Interviewer: A phenylalanine sits on a helix at this site on the target, a methyltransferase family protein from Solirubrobacter. The target's sequence is: MTAIAALPADALYGRLLASAAQHLDGSGPAPRARIRGADGVSAELPLDRWLAPADATDDAILADVQAPVLDMGCGPGRHLARLRELGKHGLGVDLSPVAVAFARERGATAISGSLWDEVPGRYRTILLLDGNIGIGGAPVLLLKRAVELLAPDGVIVVETDAAGVPTRRVRVRIEAPDMVSEWFRWARVGADDAALIAGRAGLRVRDRRELSGRTFVTLGRRP

The starting nanobody, numbered sequentially along its chain, is: QVQLVESGGALVQPGGSLRLSCAASGRTNSIFFVRWYRQAPGKEREWVAYIFFSISYILYEDSVKGRFTISRDDARNTVYLQMNSLKPEDTAVYYCAALAYISGGFRIYWGQGTQVTVSS

A model of the two together, with the target as the first chain:
Amino acid sequence: MTAIAALPADALYGRLLASAAQHLDGSGPAPRARIRGADGVSAELPLDRWLAPADATDDAILADVQAPVLDMGCGPGRHLARLRELGKHGLGVDLSPVAVAFARERGATAISGSLWDEVPGRYRTILLLDGNIGIGGAPVLLLKRAVELLAPDGVIVVETDAAGVPTRRVRVRIEAPDMVSEWFRWARVGADDAALIAGRAGLRVRDRRELSGRTFVTLGRRP
Amino acid sequence: QVQLVESGGALVQPGGSLRLSCAASGRTNSIFFVRWYRQAPGKEREWVAYIFFSISYILYEDSVKGRFTISRDDARNTVYLQMNSLKPEDTAVYYCAALAYISGGFRIYWGQGTQVTVSS
């Protein structure tokens, strides 16, 4: 008989990152973790991809952005490490101190804390990749927060779900075989809703790209 | 590269204490965190404790919380595992492993292990 303890999501996430890193030499199966919605939908948590270098799709997006860059929900710093290699100054923000420690070990500048609290500076590019537009379950509010941090000529690059995927607010949790996180608020944002959501935050869609099954939308201020 | 050597394994009685050492050499400034694992006969290797170097962050597996303490001595490039209130189920080969960031990638390095036996 087993009682499953619930942890704060950032704590469980940090433990899973550390565990996944232990399997980089192929010495056993990587930890299996999922993000599960109260609506029953779940997806694998791609810990190994987040610990790996940026891929060709990441390169295509990151090569075109202008520094300084803010990575909202930077995780273990995959994008920031690549930006550093490209000579582009960036700052990461993530709730997980373990994730930020991974990012800093990769040479990135990152702070551990809430993106709703004080974040220094103004940014020509703000990244909301890997579904991070969903942070807090309030995409319009998150974009308004990003606008507060955006330079006058800046853009926000958002990774959405594909066209046809409905936009939904959802409570989610992280699940691993012997642990679960507390439930937290999230949103899934489909590409069809990007213009509406951007408009509510005073932004407009400038560009949309589909690369290797991933959808990216670039948002700028309204004239 | 990074080399790790464990020491301190011994036969102890239940309720006893033991301190394990994990001495690091080589590219020690590249070490990000060190963890202790253990492997009992016929079982899979399981994690015991983690210590991160840059943020002073420490984690323990539930079965050892309150009994085991992980620490480090930067001057000697050594990580310790203090094991108190030892039980027969703590009998295992104990390994340390280091995660280092070298040449643009995370790499893991293992020690050879040290045997801990808890019995009357």

How does it meet that ring?

Designer: Its CDR1 and CDR3 loops gather around that residue, target F102, and it also covers the helix bearing target A18 and Q22. All structures and outcomes here are computed predictions, untested by experiment.

Interviewer: What does Y50->T/F106->M do to the starting design?

Designer: Predicted affinity falls. In the start, CDR2's Y50 rests on target A18, and CDR3's F106 on target F102, E105 and R106. Losing the rings may cost packing, but the variant cannot be placed reliably, and neither edit can be singled out.

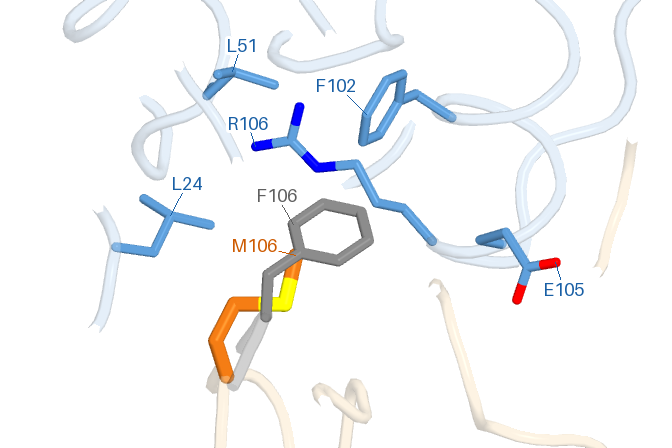
F106->M is shown with the old side chain gray, the new one orange, and target L24, L51, F102, E105 and R106 blue. Each close-up shows one of several predicted models, with close polar atoms joined by dashes; the text follows the consensus of the predictions, so the two can differ.

Interviewer: And Y50->F/I108->F?

Designer: That variant is far less likely to bind, by the model. Binder Y50 loses its hydroxyl, while a ring replaces CDR3's I108, which lies against target Q22 and D25. With no dependable pose, the cause stays open.

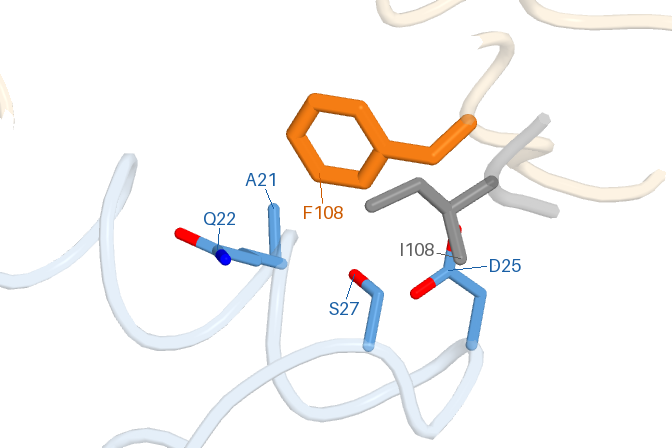
I108->F appears beside target A21, Q22, D25 and S27.

Interviewer: What about L99->Y alone?

Designer: It is expected to hurt badly. L99 in CDR3 nestles against target A21 and F102, spanning the two helices. The variant's placement is uncertain, but a large, rigid ring plausibly fits that spot poorly.

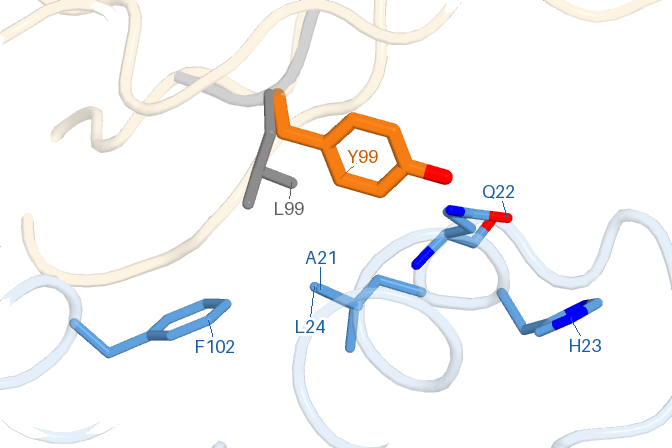
L99->Y is overlaid on the earlier design's pose, near target A21, Q22 and F102.

Interviewer: How does F52->I fare?

Designer: Predicted affinity rises sharply, and this becomes the parent sequence, the base for further edits. Either side chain at this CDR2 position touches target V98, but the smaller one may let the nanobody settle differently. Binder R35 gains a hydrogen bond to target A18's backbone, binder F106 trades target E105 for L51, and binder F32 leaves target A101.

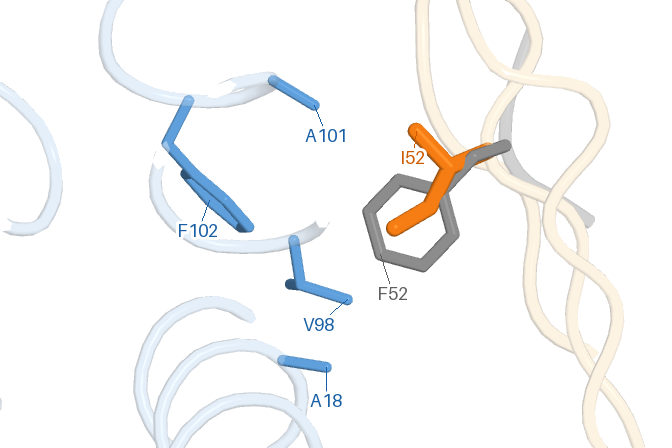
F52->I is drawn with target A18, V98, A101 and F102.

Interviewer: What comes of F32->L/Y57->E?

Designer: The pair is computed to be strongly unfavorable. In CDR1, L32 keeps the contacts with target F102 and E105 and adds A101. In CDR2, E57 only grazes target V98, which the tyrosine covers. A carboxylate is a poor partner for valine, though either edit could be responsible.

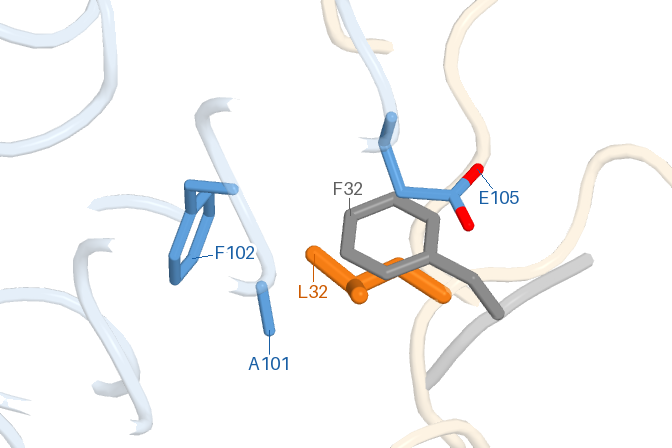
F32->L faces target A101, F102 and E105.

Interviewer: And the trial with S30->P/I108->V?

Designer: It is predicted to be helpful, and both edits enter the parent sequence. CDR1 position 30 has no lasting contact before or after, although proline might stiffen the loop. V108 keeps target D25 but releases Q22. Elsewhere, binder F32 regains target A101 and binder Y101's backbone hydrogen-bonds to target E105, while binder R35 loses its bond to target A18. The credit cannot be divided.

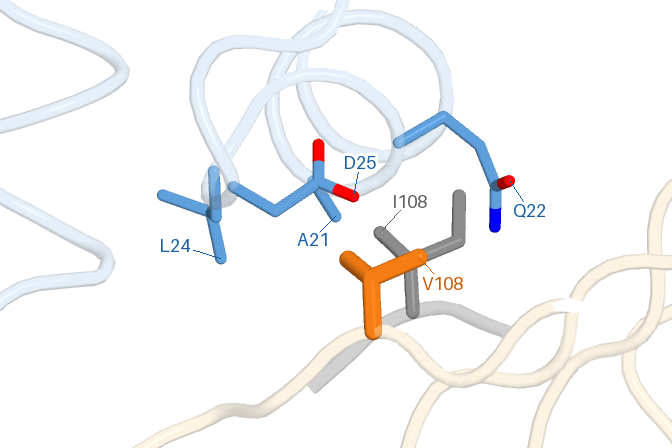
I108->V is shown among target A21, Q22, L24 and D25.

Interviewer: What happens with F33->M/G105->R?

Designer: The model makes this design more likely to bind, so the parent sequence takes both edits. In CDR1, M33 retains the ring's contacts with target A18 and Q22 but not F102. In CDR3, R105 reaches target P53, where glycine has no stable contact. A more flexible side chain, a wider footprint or both could explain the gain.

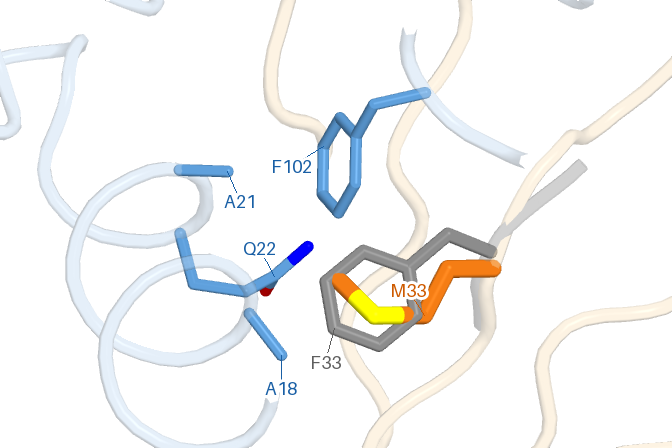
F33->M appears with target A18, A21, Q22 and F102.

Interviewer: How about L99->F?

Designer: Predicted affinity drops. The ring keeps target A21 but exchanges F102 for Q22. Since tyrosine also loses here, I infer that leucine's shape suits the space between the helices better than an aromatic ring does.

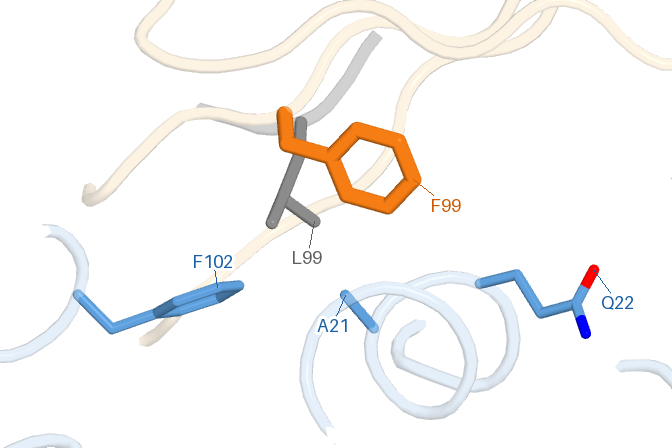
L99->F is drawn beside target A21, Q22 and F102.

Interviewer: What does Y101->N/V108->Y give?

Designer: These CDR3 edits are predicted to be very harmful. Binder Y101 lies along target E105 and R106, whereas asparagine holds only E105, hydrogen-bonding to its backbone. Binder Y108 meets target A21 and Q22 and bonds through its backbone to D25, while binder M33 and R35 lose target Q22. The new bonds may not repay the disturbed packing.

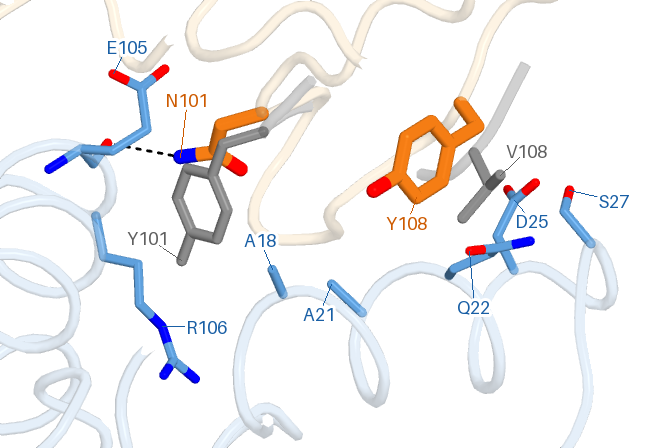
Y101->N/V108->Y is shown with target A21, Q22, D25, E105 and R106.

Interviewer: And I52->F/A98->S?

Designer: Predicted affinity falls steeply. Binder F52 spreads beyond target V98 onto A18, A101 and F102, but binder M33 loses target A18 and binder I55 loses target A101. CDR3 position 98 gives up a faint touch on target Q22. The ring may displace its neighbors, which agrees with the F52->I trial, though serine could contribute.

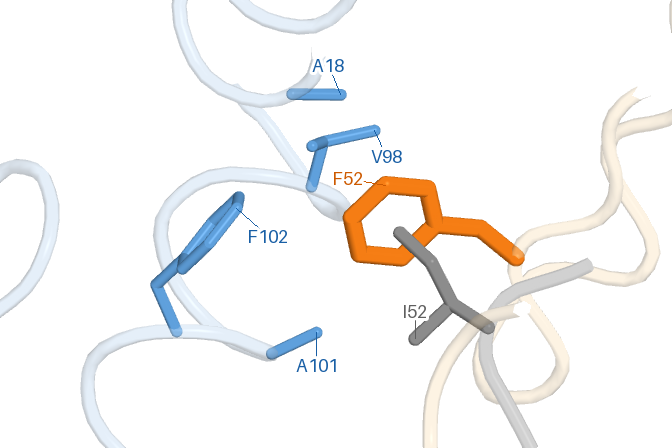
I52->F sits near target A18, V98, A101 and F102.

Interviewer: Where does R35->G/I55->L land?

Designer: It is expected to hurt greatly. CDR1's R35 leans on target S19 and Q22, while glycine hardly reaches Q22. In CDR2, L55 keeps isoleucine's contact with target A101 and adds P97. Removing the long arginine seems the likelier cause, but it is not tested alone.

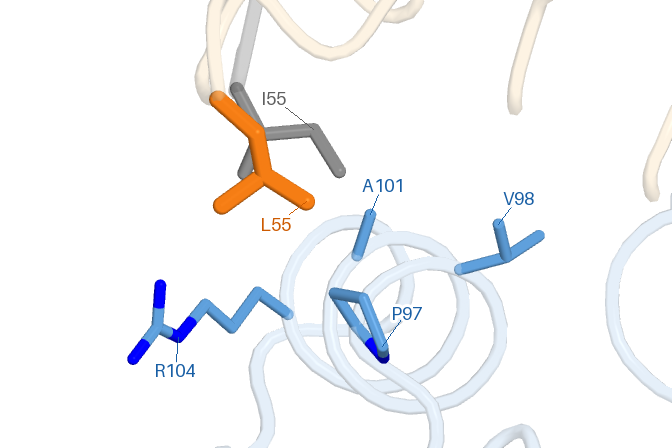
I55->L appears alongside target P97, V98, A101 and R104.

Interviewer: What of A97->H/F106->Y?

Designer: By the model, binding becomes much less likely. In CDR3, H97 presses on target Q22 and hydrogen-bonds to it, where alanine only brushes it. Binder Y106 keeps target F102 and R106, swaps E105 for L24, and bonds to F102's backbone. These contacts do not explain the loss, though burying polar groups can cost more than their bonds return.

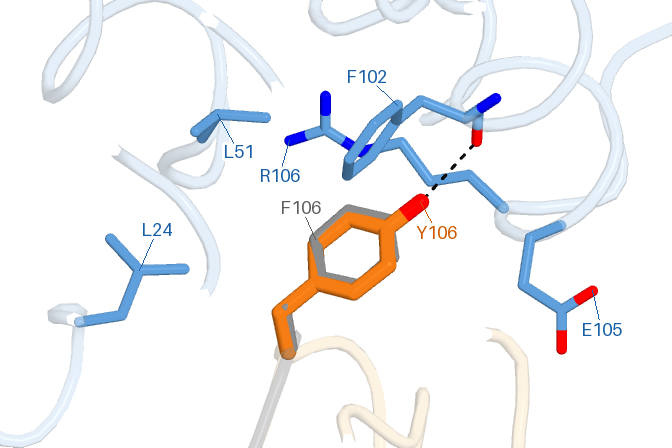
F106->Y is drawn among target L24, L51, F102, E105 and R106.

Interviewer: How does P30->A/Y101->R compare with the parent sequence?

Designer: It is computed to be highly unfavorable. Binder position 30 scarcely meets target E105 either way. Binder R101 preserves the packing on target E105 and R106 and bonds to E105's backbone, while binder R105 loses target P53. Repulsion from target R106 or a looser CDR1 might be responsible.

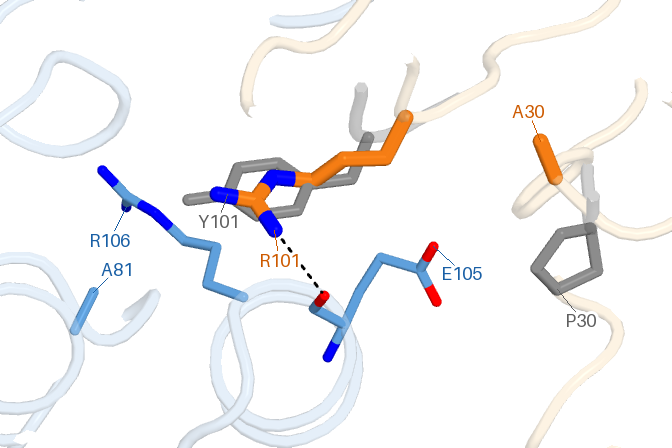
P30->A/Y101->R is shown with target A81, E105 and R106.

Interviewer: And Y101->E by itself?

Designer: That edit is predicted to be harmful. Glutamate loses target R106 and stays against the like-charged E105. Every trial replacing this tyrosine loses ground, suggesting that a neutral ring suits the carbon stems of these oppositely charged residues, although only this trial isolates the position.

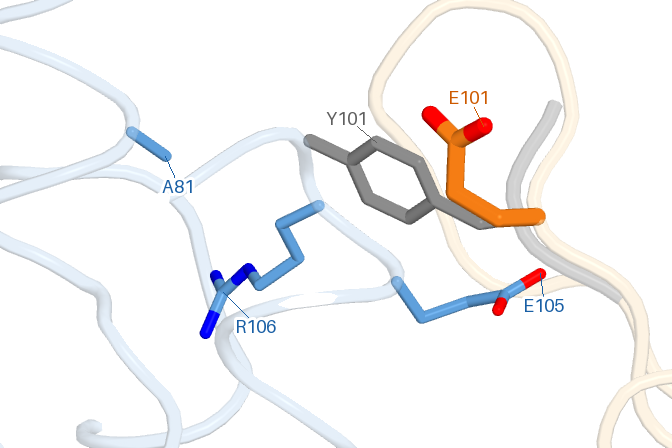
Y101->E appears near target A81, E105 and R106.

Interviewer: What does V108->H do?

Designer: Predicted affinity declines. Histidine stays on target Q22 and bonds to its backbone, but gives up valine's contact with target D25. Framework residue W110 also loses its hydrogen bond to D25, so the larger side chain may unsettle this edge.

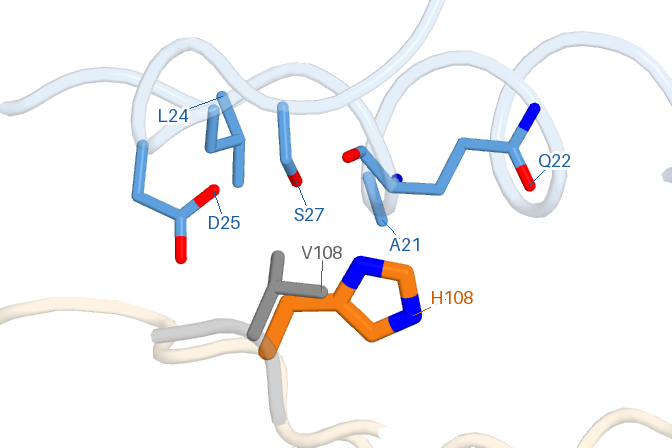
V108->H is drawn with target A21, Q22, L24, D25 and S27.

Interviewer: Which design ranks highest overall?

Designer: The one carrying S30->P/F33->M/F52->I/G105->R/I108->V, whose predicted affinity is far above the start's and whose interface is modelled with confidence: QVQLVESGGALVQPGGSLRLSCAASGRTNPIFMVRWYRQAPGKEREWVAYIIFSISYILYEDSVKGRFTISRDDARNTVYLQMNSLKPEDTAVYYCAALAYISGRFRVYWGQGTQVTVSS

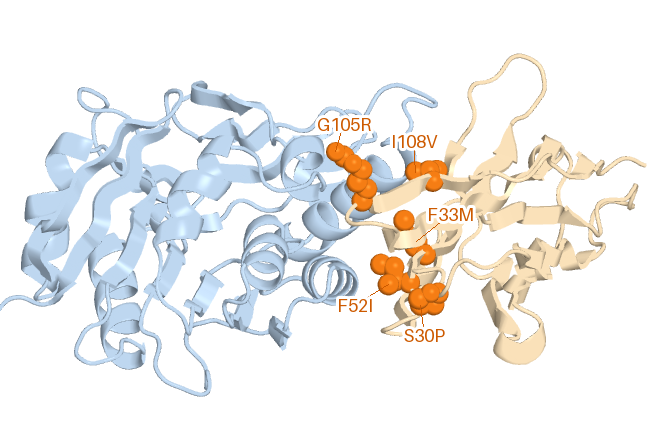
The whole final complex shows the target in pale blue and the binder in pale orange, with side chains that differ from the start as orange spheres.

Interviewer: So what does this target want from a binder?

Designer: The predictions favor closely fitted, mostly nonpolar packing across both helices. Binder F32, L99 and F106 surround target F102, and binder Y101 lays a neutral ring along target E105 and R106. Target V98 takes binder Y57 and a branched aliphatic residue at 52, the clearest single gain. On the other helix, binder Y50 covers target A18, and the long, flexible M33 and R35 reach target Q22. At the edges, a compact V108 and a hydrogen-bonding W110 meet target D25, and binder R105 touches target P53. Binder P30 with V108, and M33 with R105, are supported only as pairs.

The predictions argue against rings at binder positions 52, 99 and 108, against glutamate at 101 and, less certainly, against charge at 57 or glycine at 35. Several losing variants gain hydrogen bonds, so an added bond alone is a poor reason to keep an edit.